Nanobody substitutions against a mycothiol acetyltransferase

The target is a mycothiol acetyltransferase from Bacillota, possibly one domain of it.

Target sequence: MNYKIQKTAENINWSKVAELLSHFGLSDFDAETQQKVFEQSYAVVFIIDNGELIGVGRAISDGICQAAIYNIALDEKYHGKGLGRVIINQLIEQVKQCNIILYTHPNTVNFYEKLGFSQMKTGMAMYQKEHIEELKKMNFI

Starting nanobody sequence: QLQLVESGGGLVQAGGSMRLSCAASRNVSYRLMGWHRQAPGKQRELVAKIFLDDIDYADSVKGRFTISRDNTKNTVYLQMNSLKVEDTAVYYCAALFSDDVYIYWGQGTQVTVSS

In silico complex, binder last:
């Protein structure tokens, strides 16, 4: 399998980025908005196989001490080959000088623990007011 | 924009059964989906949720209700058995986009359980 790891937002198929993120229930922004979001991110990773975008990830950061990871997605056809770990490790390498946080679905906590993440006990979030009660009921907070 | 459309509601006698469907405009297999309900004068409450193979129910419906999905039809179901008058409510389907932290809602379907 020949794949390219790209760490810049140049010449990216943003429609495919939007499709991947929506398919995995992460984000439903359109291609134009995803482009702006990724271009404003401190670190990005794209996995490209034969010109096809198959994986994405990004981190926001000050580049000095704090980073947060978002939007990790990999095309289903490429699961089970360690590429999800590649995306995450490439993001970590770009922000290794920082404390790195993320939040994830309860079902994926073990995956990140195996990568060296620890569960935070004092995380706080201010979500959109109209969603707070339902998020509590869904155990998202 | 994801669209969710509930169907299958109506009038049913206590002790009866009913199945609700939530048709999604696109694939929903990789996101948290839920059924909620709102009785007159009450707050909306979670009834059941599903994410991949993880399923949870409100205590009031455990053993009576079953959530399931058919990914080939982009549809989530709520099978309701042994219905009680207190199950009378508008039932809503919901989908969570986890990185956006945003919830899409259907329009709701009325379930009325008569004694």
């Amino acid at each position: 399998m020949n794949y390219k790891i790209q760490k810049t937002a140049e010449n990216i198929n943003w429609s495919k980025v939007a499709e991947l993120l929506s398919h995995f229930g992460l984000s439903d922004f359109d291609a134009e908005t995803q482009q702006k979001v990724f271009e404003q991110s401190y670190a990005v990773v794209f996995i490209i196989d034969n010109g096809e975008l198959i994986g994405v990830g990004r981190a926001i950061s000050d580049g000095i001490c704090q980073a947060a990871i978002y939007n990790i997605a990999l095309d289903e056809k490429y699961h089970g080959k360690g590429l999800g770990r590649v995306i995450i490790n490439q993001l970590i390498e770009q922000v290794k000088q920082c404390n790195i946080i993320l939040y994830t679905h309860p079902n994926t906590v073990n995956f990140y623990e195996k990568l060296g993440f620890s569960q935070m006990k004092t995380g706080m979030a201010m979500y959109q007011k109209e969603h707070i009660e339902e998020l509590k009921k869904m155990n998202f907070i | 924009q994801l669209q969710l459309v509930e169907s299958g509601g109506g009038l049913v006698q206590a002790g009866g059964s009913m199945r609700l469907s939530c048709a999604a405009s696109r694939n929903v297999s990789y996101r948290l989906m839920g059924w909620h309900r709102q009785a007159p004068g009450k707050q909306r409450e979670l009834v059941a949720k599903i994410f991949l193979d993880d399923i949870d129910y409100a205590d009031s419906v455990k053993g009576r209700f079953t959530i399931s999905r058919d990914n080939t039809k982009n549809t989530v179901y709520l099978q309701m058995n042994s219905l009680k008058v207190e199950d009378t409510a508008v039932y809503y389907c919901a989908a969570l986009f986890s990185d956006d932290v945003y919830i899409y809602w259907g329009q709701g379907t009325q379930v009325t359980v008569s004694s």

The site on the target includes a helix and loop spanning Ser22 to Phe29, strand residue Tyr70, loop residues such as Asn71, Glu76, Tyr103, His105, Asn107 and Phe140, and a helical surface from His131 to Met138. All structures and outcomes here are computed rather than measured, and real binding may differ.

Each design is made from, and compared with, the best so far, called the reference. Substitutions are always in the binder, and numbering runs sequentially along each chain rather than by an antibody scheme.

1. Problem: What is the expected affinity change for Arg31Ile in CDR1? Solution: An increase. Isoleucine still lies against target Gly25 but gives up arginine's hydrogen bond to the backbone of target Ser22. That bond appears dispensable, although the contacts do not explain the gain. This design becomes the reference.

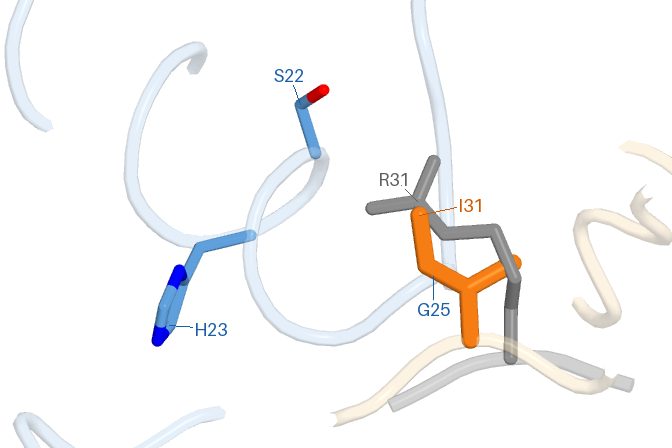
Arg31Ile near target Ser22 and Gly25, with the old side chain gray, the new one orange and target residues blue. Only one of the repeated predictions is pictured each time, with dashes for its possible hydrogen bonds; a bond that most other predictions lack is treated as absent in the text.

2. Problem: Should I expect Tyr104Leu in CDR3 to leave binding intact, or change it? Solution: Predicted binding becomes far worse. Tyrosine rests against target Asp28 and hydrogen-bonds to it, a bond leucine's side chain cannot make. That loss may be responsible, but the variant cannot be placed reliably on the target.

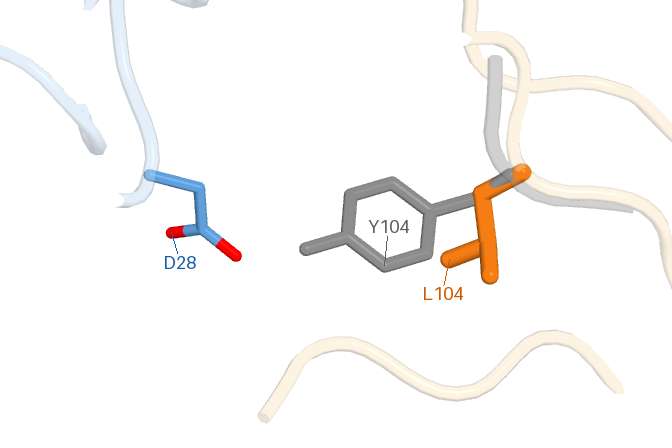
Tyr104Leu overlaid on the earlier pose, beside target Asp28.

3. Problem: Is the design with Arg26Tyr and Leu32Tyr in CDR1 predicted to bind more strongly? Solution: No, far more weakly. Arginine hydrogen-bonds to target Ser22 and forms a salt bridge with target Asp28, while leucine meets target Met138 and Phe140. Lost charge or added bulk could be to blame, but no dependable structure emerges.

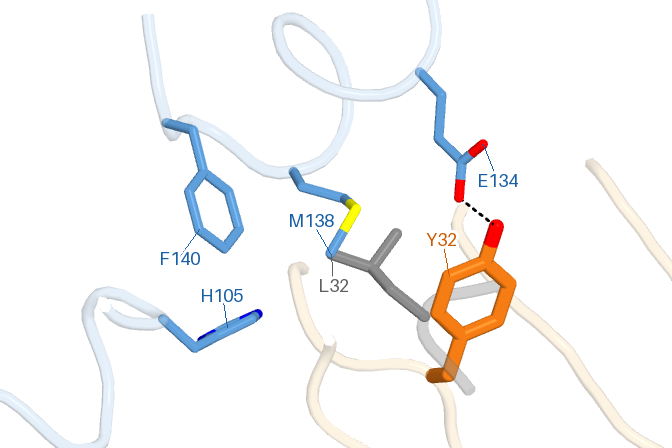
Leu32Tyr near target His105, Met138 and Phe140.

4. Problem: How is affinity expected to change with Ile31Asn in CDR1 and Leu96Tyr in CDR3? Solution: It falls sharply. Isoleucine contacts target Gly25, and leucine contacts target Met138 and Phe140. Both replacements add polar groups, which may suit these nonpolar contacts poorly, though the variant's placement is uncertain.

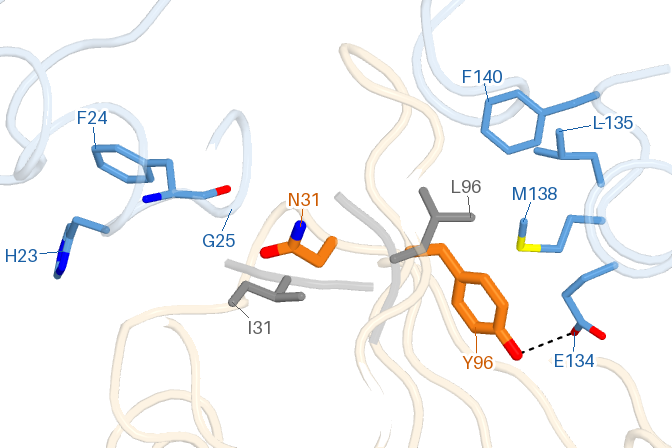
Ile31Asn and Leu96Tyr with target Gly25, Met138 and Phe140.

5. Problem: Should I expect Leu32His in CDR1 to alter binding? Solution: Yes, the prediction worsens. Histidine keeps contact with target Phe140 but trades target Met138 for His105, and binder Phe51 loses target Asn107. The polar ring may be a poorer partner for methionine than leucine is.

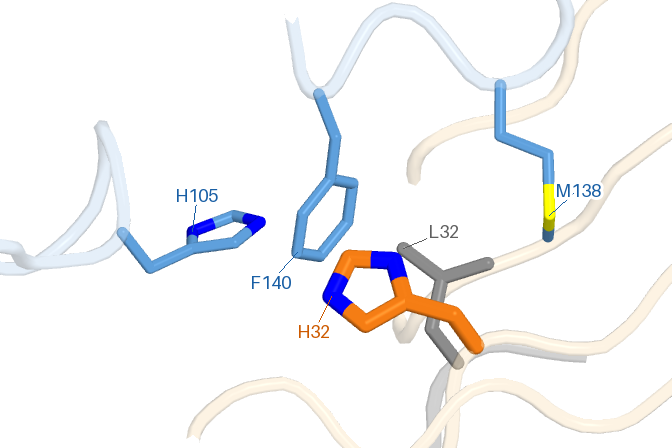
Leu32His among target His105, Met138 and Phe140.

6. Problem: Do Phe97His and Asp99Ser in CDR3 give a stronger predicted binder? Solution: No, a much weaker one. Phenylalanine covers target Ser22 and Gly25 through Asp28, while aspartate hydrogen-bonds to target Asn71 and pairs backbones with target Leu26. A more polar ring or a shorter side chain could undermine this grip, but the new contacts cannot be modelled confidently.

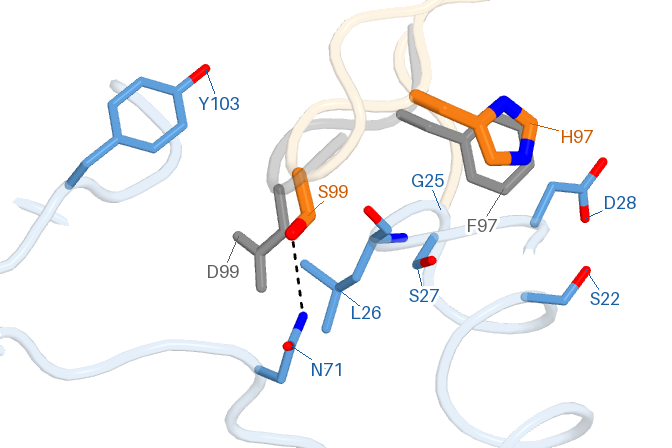
Phe97His and Asp99Ser with target Gly25 through Asp28 and Asn71.

7. Problem: What is the expected affinity change for Asp54Glu in CDR2? Solution: None to speak of. Both acids only graze target Asn107, so the extra length seems to offer little. Binder Tyr102 also loses contact with target His131, and the reference stands.

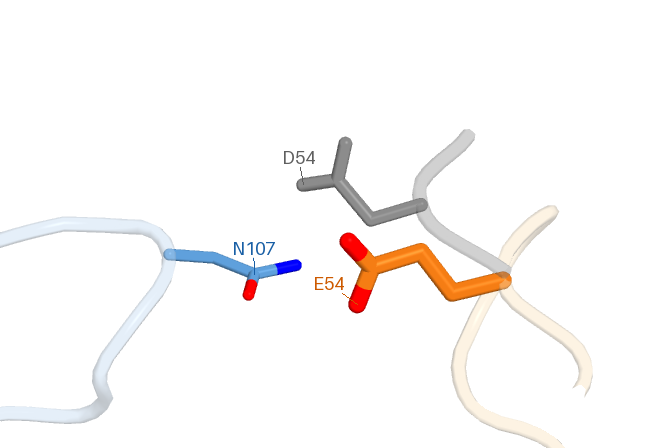
Asp54Glu beside target Asn107.

8. Problem: Should I expect Phe51Tyr in CDR2 with Tyr102Arg in CDR3 to change binding? Solution: Yes, predicted binding improves. Tyrosine preserves the aromatic contact with target His105 and Asn107, while binder position 102 switches from target His131 to Phe29. Arginine can sit favorably against an aromatic ring, but either substitution could supply the gain. Both enter the reference.

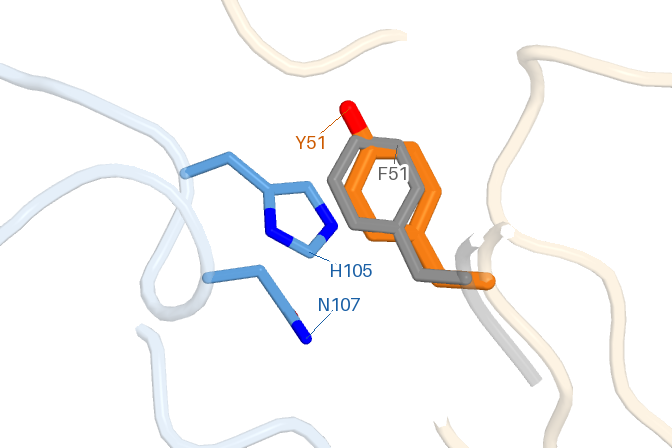
Phe51Tyr beside target His105 and Asn107.

9. Problem: Is the design with Ile31His in CDR1 and Val101Gly in CDR3 predicted to be stronger? Solution: No, weaker. Histidine hydrogen-bonds to the backbone of target Ser22, and glycine's backbone bonds to target His131. However, valine's packing against target Tyr127 and Leu135 disappears, and binder Arg102 leaves target Phe29. The lost packing may outweigh the added bonds.

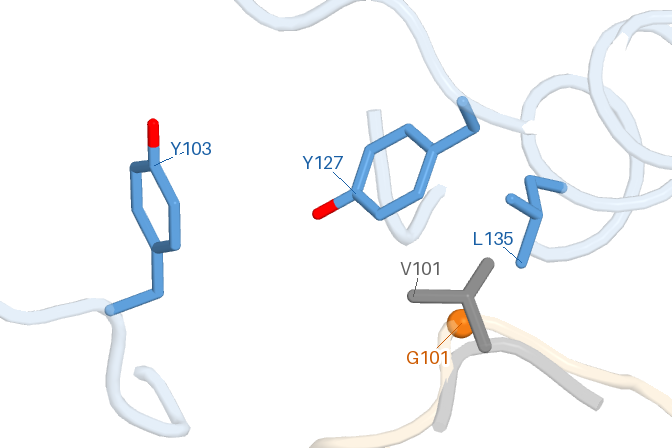
Val101Gly near target Tyr127 and Leu135.

10. Problem: What affinity change is expected from Tyr30Lys in CDR1 and Asp99Arg in CDR3? Solution: A decrease. Lysine retains target His23 and Phe24 and adds a salt bridge to target Glu76. Arginine reaches target Tyr103 but forfeits the hydrogen bonds to target Asn71. These mixed changes do not clearly explain the decline.

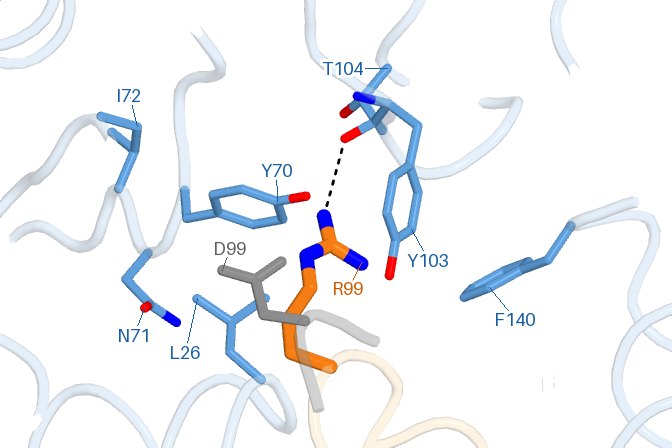
Asp99Arg with target Leu26, Asn71 and Tyr103.

11. Problem: Should I expect Arg26Leu in CDR1 with Phe97Glu in CDR3 to preserve binding, or change it? Solution: Predicted binding becomes much worse. Arginine only brushes target Ser22 in this reference, whereas phenylalanine spreads over target Ser22 and Gly25 through Asp28. Replacing that ring with an acid near target Asp28 is a plausible cause, though no trustworthy pose confirms it.

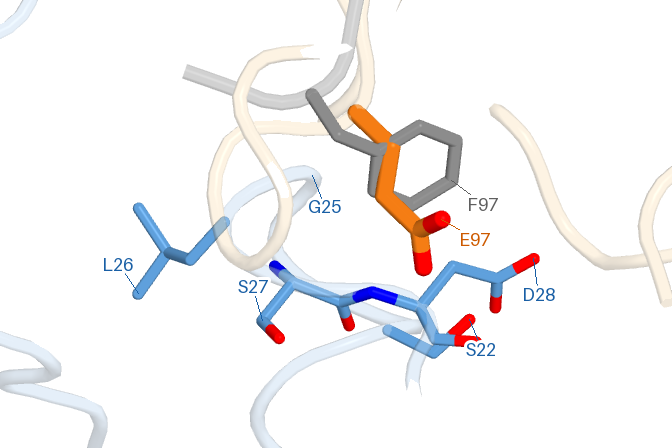
Phe97Glu overlaid on the earlier pose, with target Ser22 and Gly25 through Asp28.

12. Problem: Do Ser98Thr and Arg102Pro in CDR3 strengthen predicted binding? Solution: No, they weaken it. Threonine keeps serine's backbone bond with target Gly25 and its contact with target Phe140. Proline abandons target Phe29, and binder Val101 loses target Tyr127 and Leu135, perhaps because proline's rigid backbone reshapes the loop.

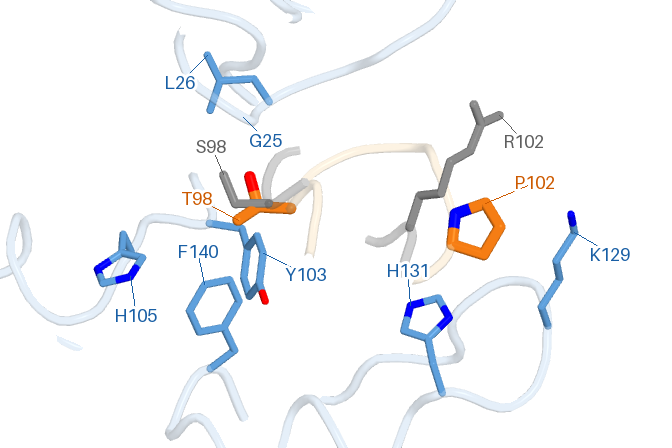
Ser98Thr and Arg102Pro with target Gly25, His131 and Phe140.

13. Problem: What is the expected affinity change for Leu32Met in CDR1 with Asp54Asn in CDR2? Solution: Essentially none. Leucine scarcely reaches target Met138, while flexible methionine settles against it and target His105. Asparagine loses aspartate's hydrogen bond to target Asn107. The effects may cancel, and the reference stays.

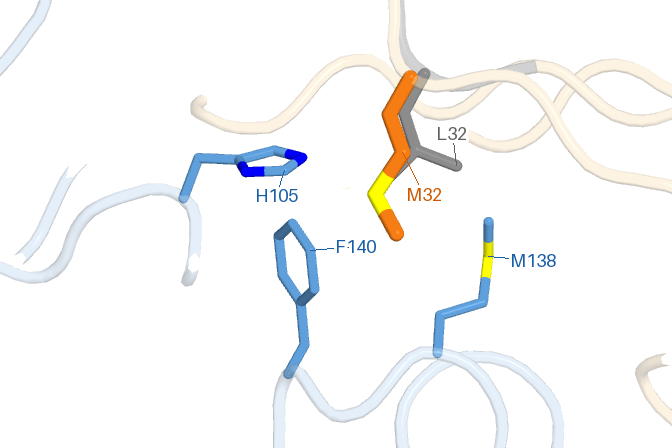
Leu32Met near target His105, Met138 and Phe140.

14. Problem: Should I expect Leu32Ile in CDR1 and Asp99Tyr in CDR3 to leave binding intact, or change it? Solution: Predicted binding stays intact. Isoleucine, like leucine, makes only marginal contact. Tyrosine replaces the hydrogen bonds to target Asn71 with packing against target Tyr70, Asn71 and Tyr103, suggesting that an acid is not essential here. Neither substitution is kept.

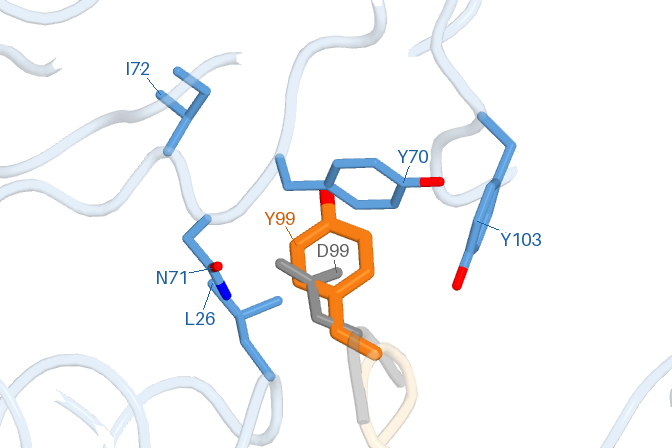
Asp99Tyr among target Leu26, Tyr70, Asn71 and Tyr103.

15. Problem: Is the design with Tyr30Met in CDR1 and Leu96Gln in CDR3 a stronger predicted binder? Solution: No, it is far weaker. Tyrosine lies against target His23 and Phe24, and leucine against target Phe140. Losing the ring or putting an amide at a hydrophobic contact could be costly, but the variant's binding position is unresolved.

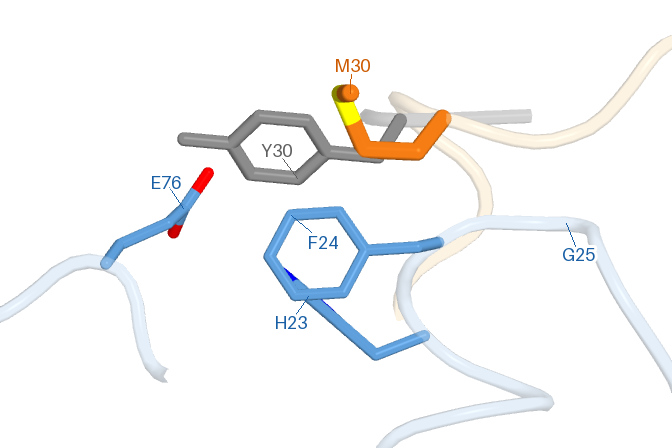
Tyr30Met near target His23, Phe24 and Glu76.

16. Problem: How is affinity expected to change with Tyr30Arg in CDR1 and Tyr51Leu in CDR2? Solution: It decreases. Arginine gains a salt bridge to target Glu76 but loses target His23, while leucine keeps target His105 but loses target Asn107. Broad aromatic rings may cover these surfaces better.

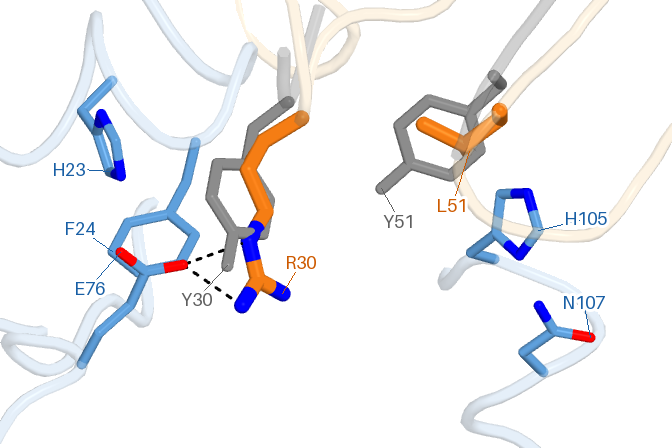
Tyr30Arg and Tyr51Leu with target His23, Glu76, His105 and Asn107.

17. Problem: Should I expect Leu96Phe and Asp99Gln in CDR3 to change binding? Solution: Yes, the prediction improves. Phenylalanine extends leucine's contact with target Phe140 to target Leu135 and Met138, plausibly filling that hydrophobic patch better. Glutamine keeps the bonds to the backbones of target Leu26 and Asn71 but loses the one to the latter's side chain. It also meets target Tyr70 and bonds through its own backbone to target Tyr103. Both substitutions enter the reference, their separate contributions unknown.

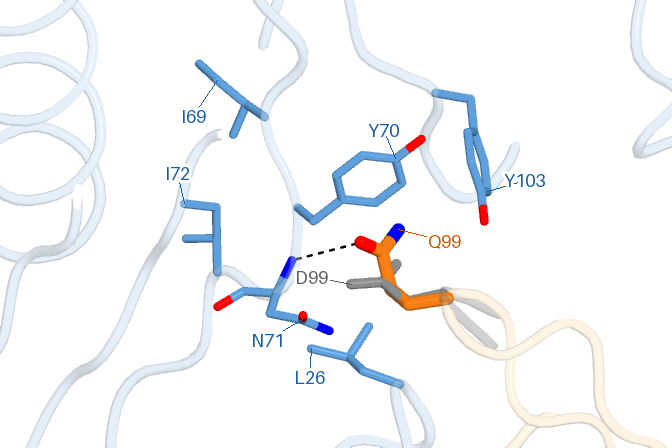
Asp99Gln among target Leu26, Tyr70, Asn71 and Tyr103.

18. Problem: Do Ile31Asn in CDR1 and Ile103Leu in CDR3 give a stronger predicted binder? Solution: No, it is expected to bind about as well, so the reference stands. Asparagine loosens the contact with target Gly25, and leucine keeps target His131 but loses target Glu134. Gains elsewhere, including a hydrogen bond from binder Tyr30 to target Glu76, may compensate. Tolerance of Ile31Asn here hints that Leu96Tyr was the problem in design 4.

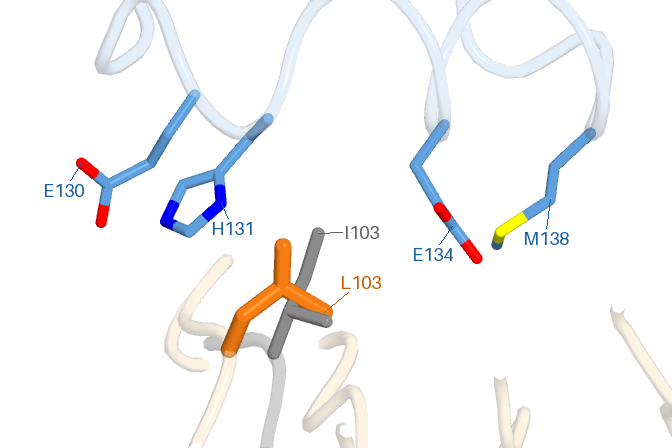
Ile103Leu near target His131 and Glu134.

The best overall is design 17, which carries Arg31Ile, Phe51Tyr, Leu96Phe, Asp99Gln and Tyr102Arg and is predicted to bind far better than the start.

Its sequence: QLQLVESGGGLVQAGGSMRLSCAASRNVSYILMGWHRQAPGKQRELVAKIYLDDIDYADSVKGRFTISRDNTKNTVYLQMNSLKVEDTAVYYCAAFFSQDVRIYWGQGTQVTVSS

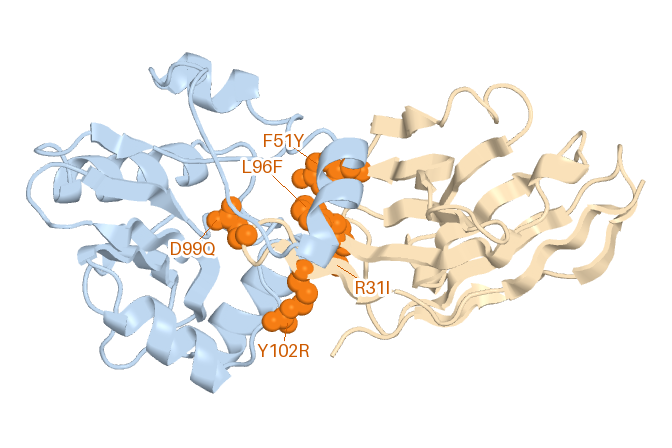
The whole final complex, with the target pale blue, the binder pale orange and the substituted side chains as orange spheres.

The predictions favor an interface carried by CDR3, with binder residues 98 to 100 pairing backbones with target Gly25 and Leu26. Around them, the binder does best with Phe96 and Val101 on hydrophobic surfaces, Phe97 across the target loop, and Tyr104 bonded to target Asp28. Binder position 99 accommodates aspartate, tyrosine or glutamine. The predictions also favor isoleucine over arginine at binder position 31, a nonpolar, nonaromatic side chain at 32, rings at 30 and 51, and arginines at 26 and 102, though most of these preferences rest on paired substitutions.

They disfavor leucine at binder position 104, polar groups at 96 or 97, glycine at 101 and proline at 102. Designs that trade packing for an added hydrogen bond or salt bridge are generally predicted to fare no better.